# Recognition of a Galactobacter YbjN domain-containing protein by a minibinder

Target, a YbjN domain-containing protein from Galactobacter: MDPRQNEELDALLKDRLHEAFDSQIPNFGGYNLVYASGDSGAGGSFVLGFRAQPLELIVAPVDPRTHTALEPATSIDLTNVSHLAQLREAGYEFGLSTGRVFRFDVAPTPTLYLHKDGQKVQVQLRQENDCRELHAFLEGFMDHLDSIVEAAAAADSAQ

Starting binder: MSEIIKLKKNTRIYLRILNDDGKPPFIRLRAKEDDDEIEITNPDKLSPKQREILRRLLKEIEEQ

Backbone model:
Amino acid sequence: MDPRQNEELDALLKDRLHEAFDSQIPNFGGYNLVYASGDSGAGGSFVLGFRAQPLELIVAPVDPRTHTALEPATSIDLTNVSHLAQLREAGYEFGLSTGRVFRFDVAPTPTLYLHKDGQKVQVQLRQENDCRELHAFLEGFMDHLDSIVEAAAAADSAQ
Amino acid sequence: MSEIIKLKKNTRIYLRILNDDGKPPFIRLRAKEDDDEIEITNPDKLSPKQREILRRLLKEIEEQ
Repeated sequence: MDPRQNEELDALLKDRLHEAFDSQIPNFGGYNLVYASGDSGAGGSFVLGFRAQPLELIVAPVDPRTHTALEPATSIDLTNVSHLAQLREAGYEFGLSTGRVFRFDVAPTPTLYLHKDGQKVQVQLRQENDCRELHAFLEGFMDHLDSIVEAAAAADSAQ
Repeated sequence: MSEIIKLKKNTRIYLRILNDDGKPPFIRLRAKEDDDEIEITNPDKLSPKQREILRRLLKEIEEQ
């Protein structure tokens, strides 16, 4: 695929992913959006919406063929997270108080596919900046968790 | 009791603990800035379910 065609398809794909998120969550709250994929062999496709104030991560499952909303979106914050693991540089797992588990990787230029005219067309999604911002957001999320852990430790020492 | 476990550079794990005073603190595992080792604090406070989760996560991290 030539670079101009990829640029046009990248923009089209981004529009579809943003519409999928917006169909679940009115984006008047100023969420930054990024695409994420699940584990190889068992994973799904997701649009992640994130914001620092209030601190929140939205996980919106999308159909990997149509890039439309697949399931209701889930909001994650400090009140409902039961575990958070960074499994590798770009891979994360969130467990919720409900028992639900989300696992995903976030890449700066993931390969996605569009089905067009009965053909499967490969597209490189350009999200380097959004990917960097997501990792910074997750660092902030973990900094909040660190503060909670440290405050609890300080309270125990005072007794 | 404390255990020392070697973790990869960008590995961090937090598990929420519910305790008697209704506070939901977290147990934290993360690599120290200067080395590849990390200490697990308060492992005896994890529920059996949380210990299974931790065991699975550590295994997956080791298998990468």

Every structure and outcome described here was predicted by a model, and none was verified by experiment.

## Round 1

The first variant was p.Arg12Tyr + p.Pro25Val + p.Phe26Ile. In the binder's second strand, Arg12 hydrogen-bonded to target Gln86, formed a salt bridge with Glu139 and rested on Met142. In its third strand, Pro25 grazed target Ile148 and Ala152, while Phe26 lay against Val81 and Leu145.

Applied to the starting design, the mutations were predicted to be binding-neutral, so that design remained the template, the base for further changes. Tyr12 took over binder Tyr14's contact with target Leu84 and its hydrogen bond to Asp146. Ile26 met target Val149, Val25 found no steady partner, and binder Arg30 picked up target Glu139 and Asp143. Gains and losses may have cancelled.

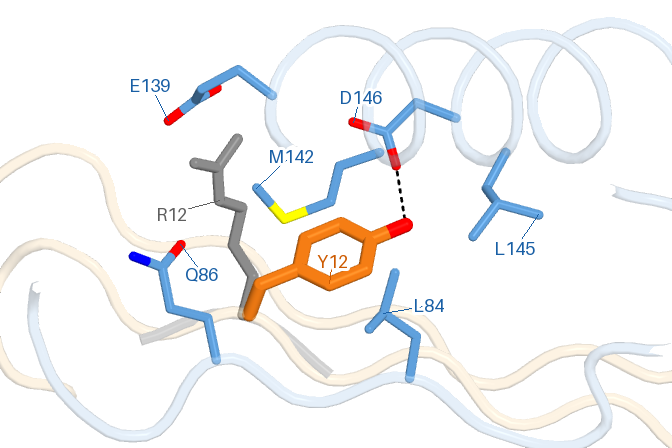
Mutation p.Arg12Tyr near target Leu84, Gln86, Glu139, Met142 and Asp146, with the old side chain gray, the new one orange and target residues blue. The close-ups each come from a single predicted structure, whose polar contacts are dashed; the discussion ignores those that don't recur across predictions.

## Round 2

In p.Arg12Tyr + p.Tyr14Ala + p.Ile61Val, the Arg12 substitution returned with different companions. Tyr14, also in the second strand, paired its backbone with target Leu84, lay against Leu84, Met142, Leu145 and Asp146, and hydrogen-bonded to Asp146. Ile61, in the binder's helix, touched target Leu87.

The variant showed reduced binding in the model and was set aside. The binder slid along the target strand: Ala14 now paired with target Gln86 and Arg16 with target Leu84, while Tyr12 moved toward target Arg88 and Glu89. Val61 scarcely reached target Leu87. Removing the Tyr14 ring may have loosened the strand register, although no mutation was isolated.

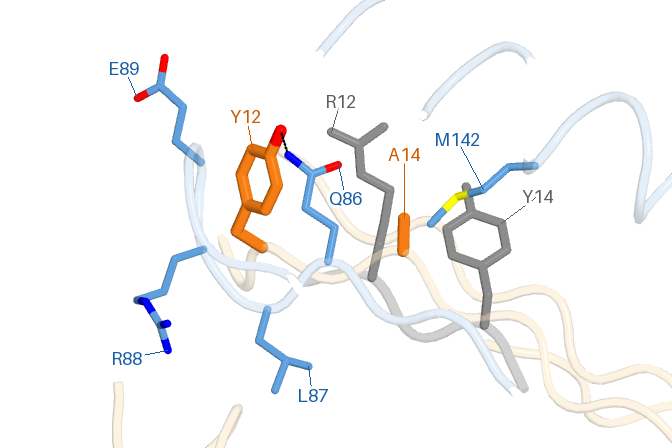
Mutations p.Tyr14Ala + p.Arg12Tyr near target Gln86, Leu87, Arg88, Glu89 and Met142, with the old binder laid onto the new pose.

## Round 3

Next came p.Tyr14Ile + p.Leu57Phe + p.Gln64Arg. Tyr14 bridged the target's strand and helix, the binder's helical Leu57 rested on target Ala85 and Leu87, and its terminal Gln64 touched target Arg88.

The model indicated a greatly weakened interface, and the template was kept. No reliable pose emerged, so new contacts could not be read. Loss of the tyrosine, added bulk at position 57 and a positive charge near target Arg88 were all possible causes.

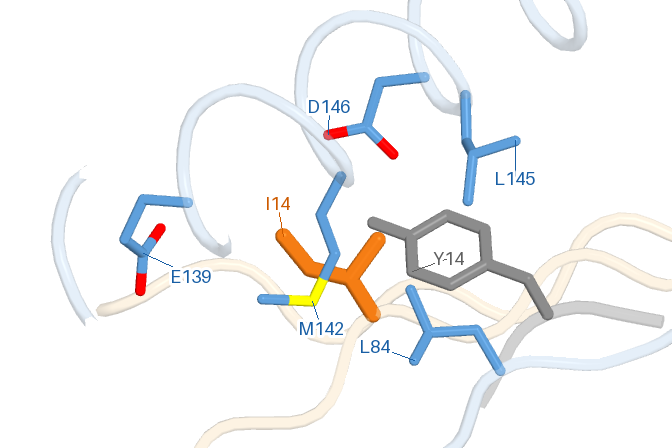
Mutation p.Tyr14Ile near target Leu84, Met142, Leu145 and Asp146, with the variant laid onto the earlier pose.

## Round 4

The mutation p.Leu15Val shortened a second-strand side chain that leaned on target His83.

When evaluated, it hurt predicted binding and was dropped. The binder could not be placed with confidence. Valine branches closer to the backbone than leucine and may have lacked the reach to cover the histidine.

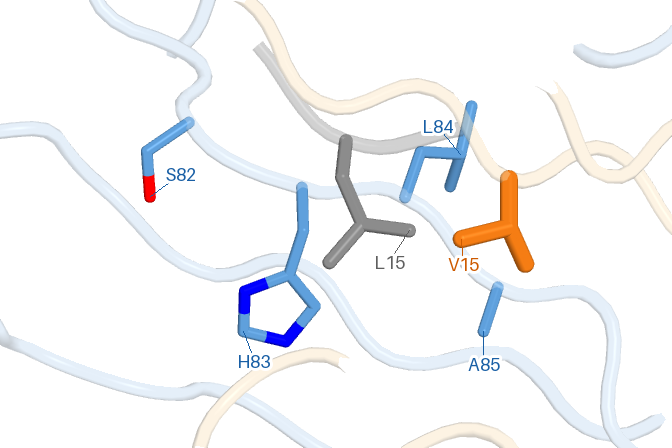
Mutation p.Leu15Val near target Ser82, His83, Leu84 and Ala85, with the variant laid onto the earlier pose.

## Round 5

With p.Pro25Asn, a polar residue replaced the third-strand proline that brushed Ile148 and Ala152 of the target helix.

The mutant was expected to bind far more avidly and became the template. Asn25 settled against target Ala152, while binder Tyr14 lost side-chain contact with target Leu84. These small changes did not explain so large a gain. Relief of proline's backbone constraint may have contributed, though valine had brought no net benefit in the mixed variant of round 1.

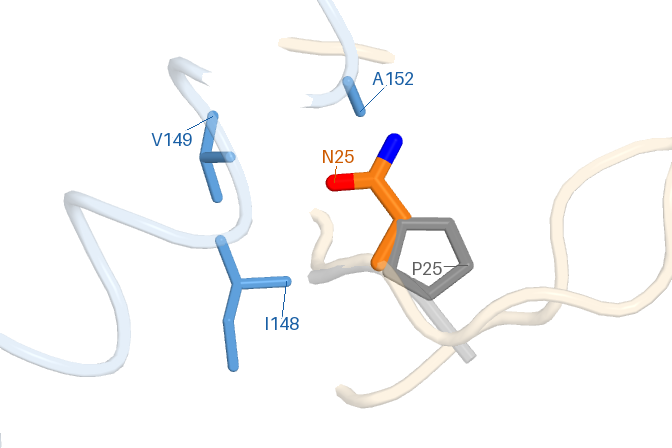
Mutation p.Pro25Asn near target Ile148, Val149 and Ala152.

## Round 6

The combination p.Asn10Gly + p.Ile53Val + p.Glu63Ala trimmed the binder's loop and helix. Asn10, in the loop, skimmed target Gln86 and Glu89. In the helix, Ile53 rested on target His83 and Glu63 had no lasting partner.

Affinity was estimated to be close to that of the template, which stayed in place. Val53 still met target His83, Gly10 grazed target Gln86, and Ala63 remained free. Little of the interface had changed, which probably accounted for the result.

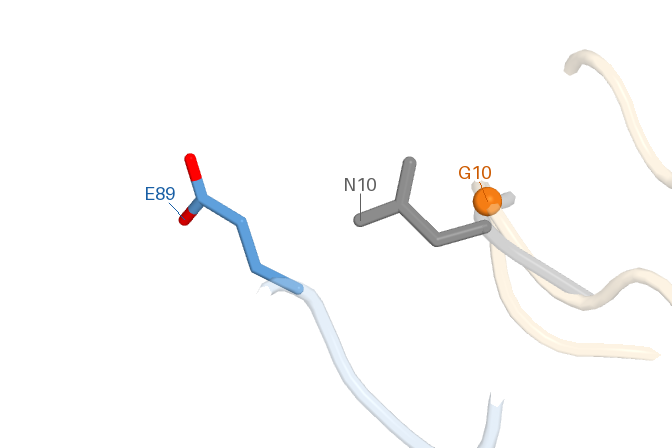
Mutation p.Asn10Gly near target Glu89.

## Round 7

The variant p.Tyr14Phe + p.Thr41Val + p.Leu57Phe removed the Tyr14 hydroxyl, which bonded to target Asp146. Binder Thr41, in a loop, brushed target Val149, and Leu57 lay on target Ala85.

Applied to the template, the set was predicted to disfavor binding strongly and was discarded. Phe14 kept the ring's packing but lost the hydrogen bond. Val41 made no steady contact, while Phe57 spread over target His83, Ala85, Leu87 and Glu93. Either the missing hydroxyl or crowding by Phe57, also present in round 3, could have been responsible.

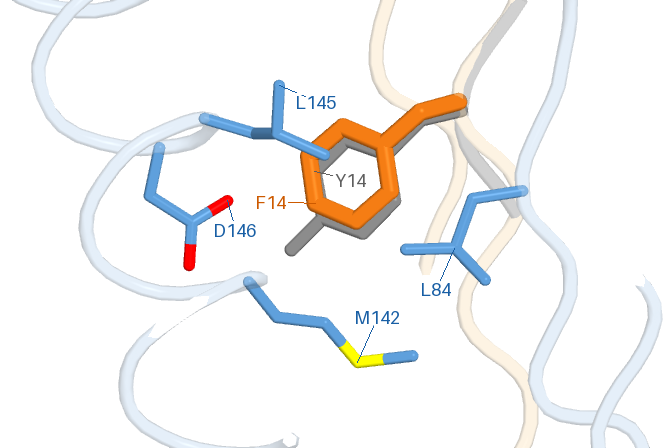
Mutation p.Tyr14Phe near target Leu84, Met142, Leu145 and Asp146.

## Round 8

The mutation p.Arg28Lys conserved a positive charge in the third strand, where Arg28 formed salt bridges with target Asp146 and Glu150 and touched Val149.

The variant showed essentially unchanged computed binding and was not adopted. Lys28 held on to target Asp146 but gave up Glu150 and Val149, suggesting that those contacts contributed little.

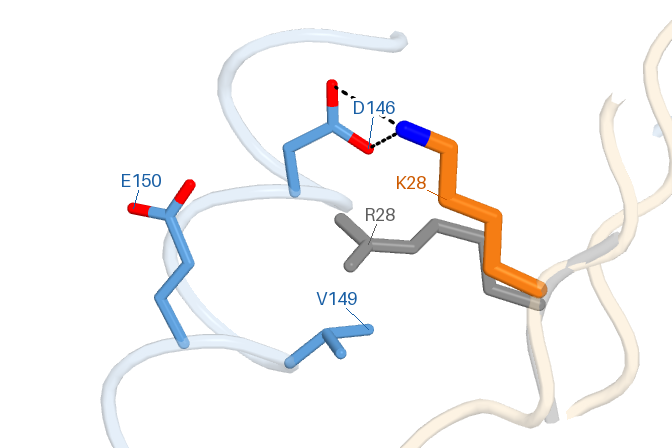
Mutation p.Arg28Lys near target Asp146, Val149 and Glu150.

## Round 9

In p.Phe26Trp + p.Arg28Ala + p.Arg30Ser, the third strand was remodelled. Phe26 lay against target Leu145 and Ile148, Arg28 paired with target Asp146 and Glu150, and Arg30 also paired with Asp146.

According to the model, the interface strengthened, and this variant became the template. Trp26 kept the phenylalanine's partners and added target Val81 and Ser82. Ala28 only grazed the target, Ser30 made no steady contact, and Asn25 left target Ala152. The larger ring plausibly filled the space between the target's strand and helix, but its share of the gain was not isolated. The salt bridges were evidently dispensable in this setting.

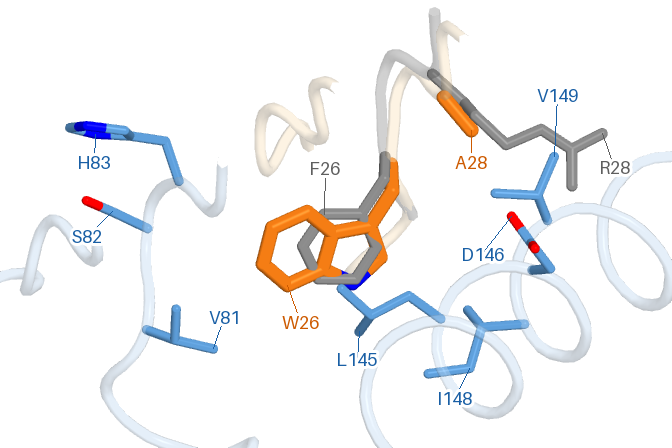
Mutations p.Phe26Trp + p.Arg28Ala near target Val81, Ser82, Leu145, Asp146, Ile148 and Val149.

## Round 10

The mutation p.Tyr14Thr exchanged the ring lying on target Met142, Leu145 and Asp146 for a short side chain that still bore a hydroxyl.

On evaluation it severely hurt predicted binding and was not retained. Thr14 preserved the backbone pairing with target Leu84 but packed only against Leu145, and binder Arg12 switched from target Glu139 to Asp143. Threonine was probably too short either to cover the helix or to bring its hydroxyl to target Asp146.

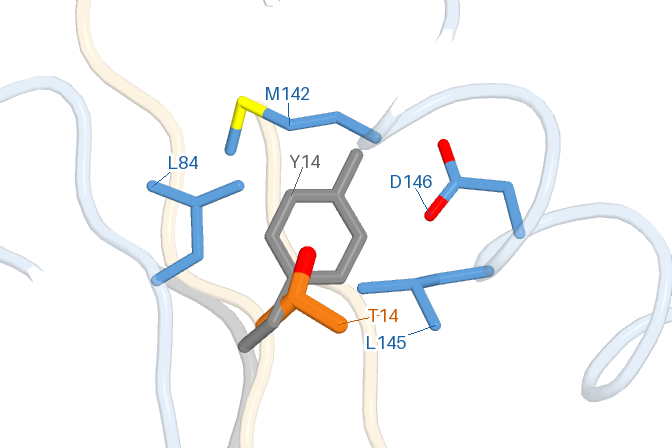
Mutation p.Tyr14Thr near target Leu84, Met142, Leu145 and Asp146.

## Round 11

Here p.Asn10Gly was tested alone. The loop asparagine made only glancing contact with target Gln86, Arg88 and Glu89.

The mutant was expected to bind less avidly than the template, which was kept. Gly10 grazed only target Gln86, binder Thr11 lost target Leu87, and Arg12 gained a salt bridge to target Asp143. A more flexible loop may have unsettled the adjoining strand, though the tolerance of glycine in round 6 suggested that any such cost depended on context.

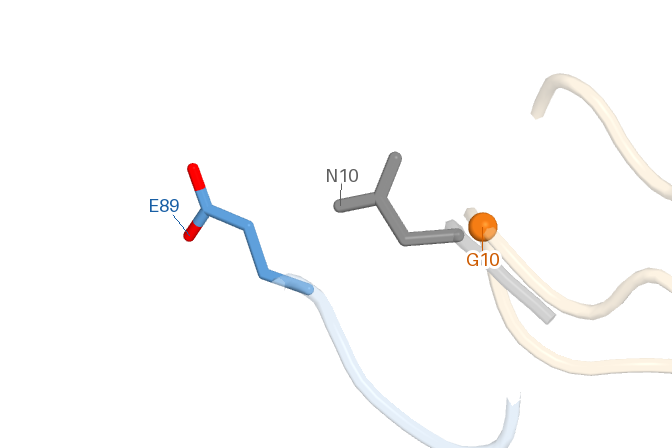
Mutation p.Asn10Gly near target Glu89.

## Round 12

With p.Arg12Ile, a branched hydrocarbon replaced the arginine that paired its backbone with target Gln86, bridged to Glu139 and rested on Met142.

Affinity was estimated to be far lower than the template's, and the mutation was dropped. Ile12 retained the backbone pairing and the methionine contact, but not the salt bridge. A short nonpolar side chain apparently could not serve the acidic face of the target helix.

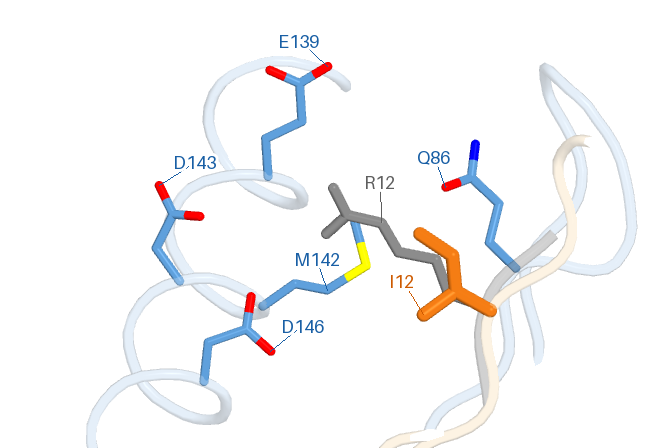
Mutation p.Arg12Ile near target Gln86, Glu139, Met142, Asp143 and Asp146.

## Round 13

The mutation p.Arg16Asn shortened a second-strand residue that paired with and lay against target Ser82, and hydrogen-bonded to the backbone of target Thr79.

Applied to the template, it was predicted to disfavor binding heavily and was not carried forward. Asn16 kept the Ser82 contacts but lost the bond to Thr79. Arginine's length probably let it fasten this end of the strand to the target loop.

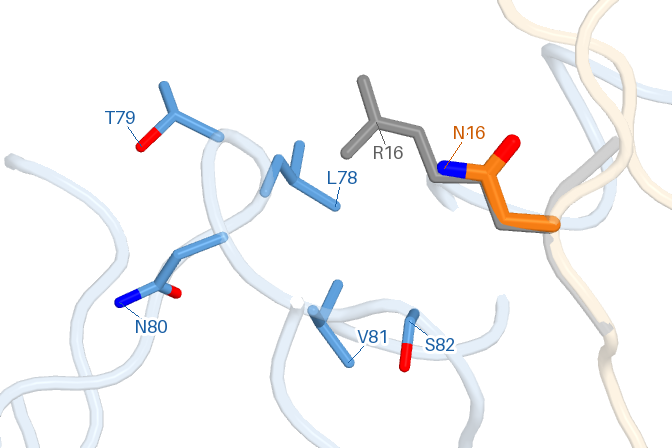
Mutation p.Arg16Asn near target Leu78, Thr79, Val81 and Ser82.

## Round 14

The mutation p.Asn10Glu placed a longer, acidic side chain in the loop that skimmed target Gln86, Arg88 and Glu89.

The variant showed reduced modelled binding, leaving the template unchanged. Glu10 grazed the same target residues, so the contacts offered no explanation.

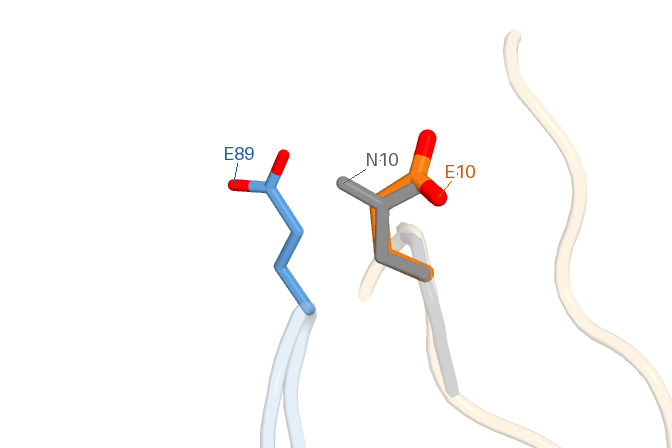
Mutation p.Asn10Glu near target Glu89.

## Round 15

In p.Asn10Asp, the loop residue beside target Gln86, Arg88 and Glu89 gained a negative charge while keeping its shape.

The model left the interface about as strong as before, and the template stood. Asp10 made the same light contacts. Set beside glycine and glutamate, this suggested that an asparagine-like shape mattered more than charge, perhaps for the loop's conformation.

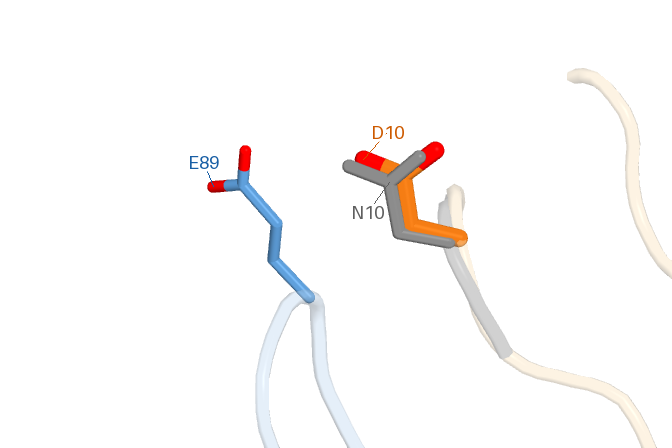
Mutation p.Asn10Asp near target Glu89.

## Round 16

The mutation p.Trp26Ile removed the third-strand ring that spanned target Val81, Ser82, Leu145 and Ile148.

When evaluated, it hurt predicted binding and was set aside. Ile26 touched only target Ile148 and Val149, and new hydrogen bonds from binder Arg12 to target Gln86 and Arg16 to target Val81 did not compensate. Isoleucine had been tolerated in place of phenylalanine in round 1's combination, but it seemed unable to match tryptophan's span from helix to strand.

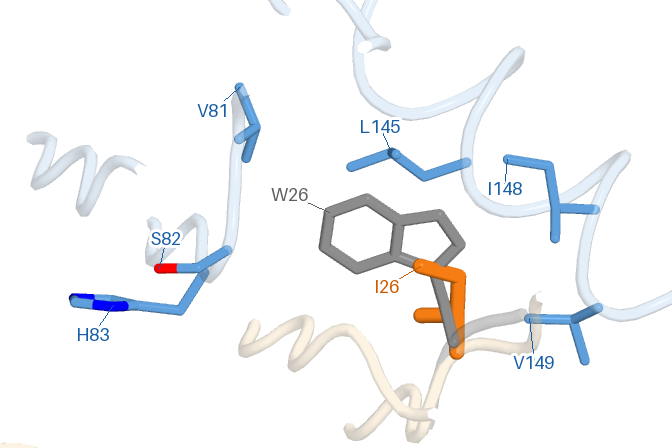
Mutation p.Trp26Ile near target Val81, Ser82, Leu145, Ile148 and Val149.

## Round 17

With p.Arg12Phe, an aromatic ring replaced the arginine that engaged target Gln86, Glu139 and Met142.

The mutant was expected to bind less avidly than the template and was not adopted. Phe12 lay against target Leu84, Ala85, Gln86, Tyr92 and Met142, but the salt bridge vanished, and binder Thr11 and Gln64 lost their packing and hydrogen bond, respectively, with target Leu87. Broader packing may have made the penalty milder than with isoleucine. Unlike tyrosine in round 1, phenylalanine offered no polar group to the acidic helix.

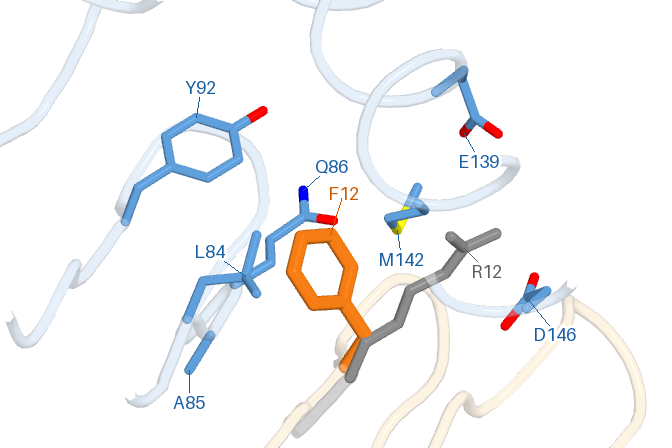
Mutation p.Arg12Phe near target Leu84, Ala85, Gln86, Tyr92, Glu139 and Met142.

## The resulting design

The best design was the round 9 template, carrying p.Pro25Asn + p.Phe26Trp + p.Arg28Ala + p.Arg30Ser. It had a confidently modelled interface and was predicted to bind far better than the starting binder.

Final binder: MSEIIKLKKNTRIYLRILNDDGKPNWIALSAKEDDDEIEITNPDKLSPKQREILRRLLKEIEEQ

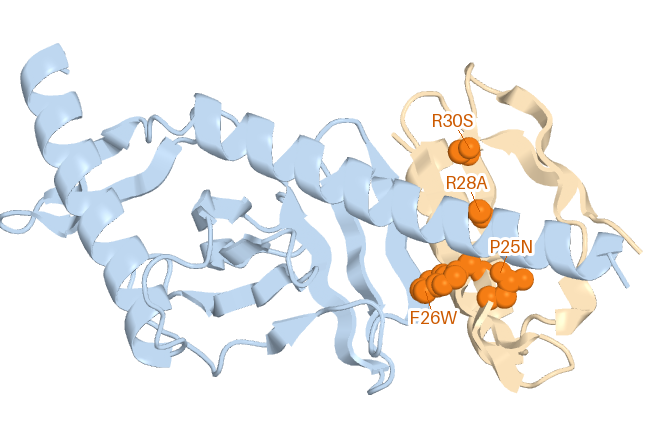
The final complex, with the target pale blue, the binder pale orange and side chains that differ from the start as orange spheres.

## What the target wants

The predictions favored a binder strand paired through positions 12, 14 and 16 with the backbone of target Gln86, Leu84 and Ser82. Pairing alone was insufficient, since several much poorer variants kept it. Position 12 did best with a long side chain able to reach the helix's acids, position 14 with a tyrosine covering target Met142 and Leu145 while bonding to Asp146, and position 16 with an arginine reaching the target loop at Thr79.

Around this strand, the model favored leucine at 15 against target His83, a large aromatic at 26 between target Val81 and Ile148, asparagine over proline at 25, and asparagine or aspartate at 10. The binder's helix retained aliphatic side chains at 53, 57 and 61 over target His83, Ala85 and Leu87, while the salt bridges from 28 and 30 could be spared alongside Trp26.

The changes to avoid, on these predictions, were shorter side chains at 14, 15, 16 or 26, purely nonpolar ones at 12, and glycine or glutamate at 10. Phenylalanine at 14 or 57 remained suspect, though neither was tested alone.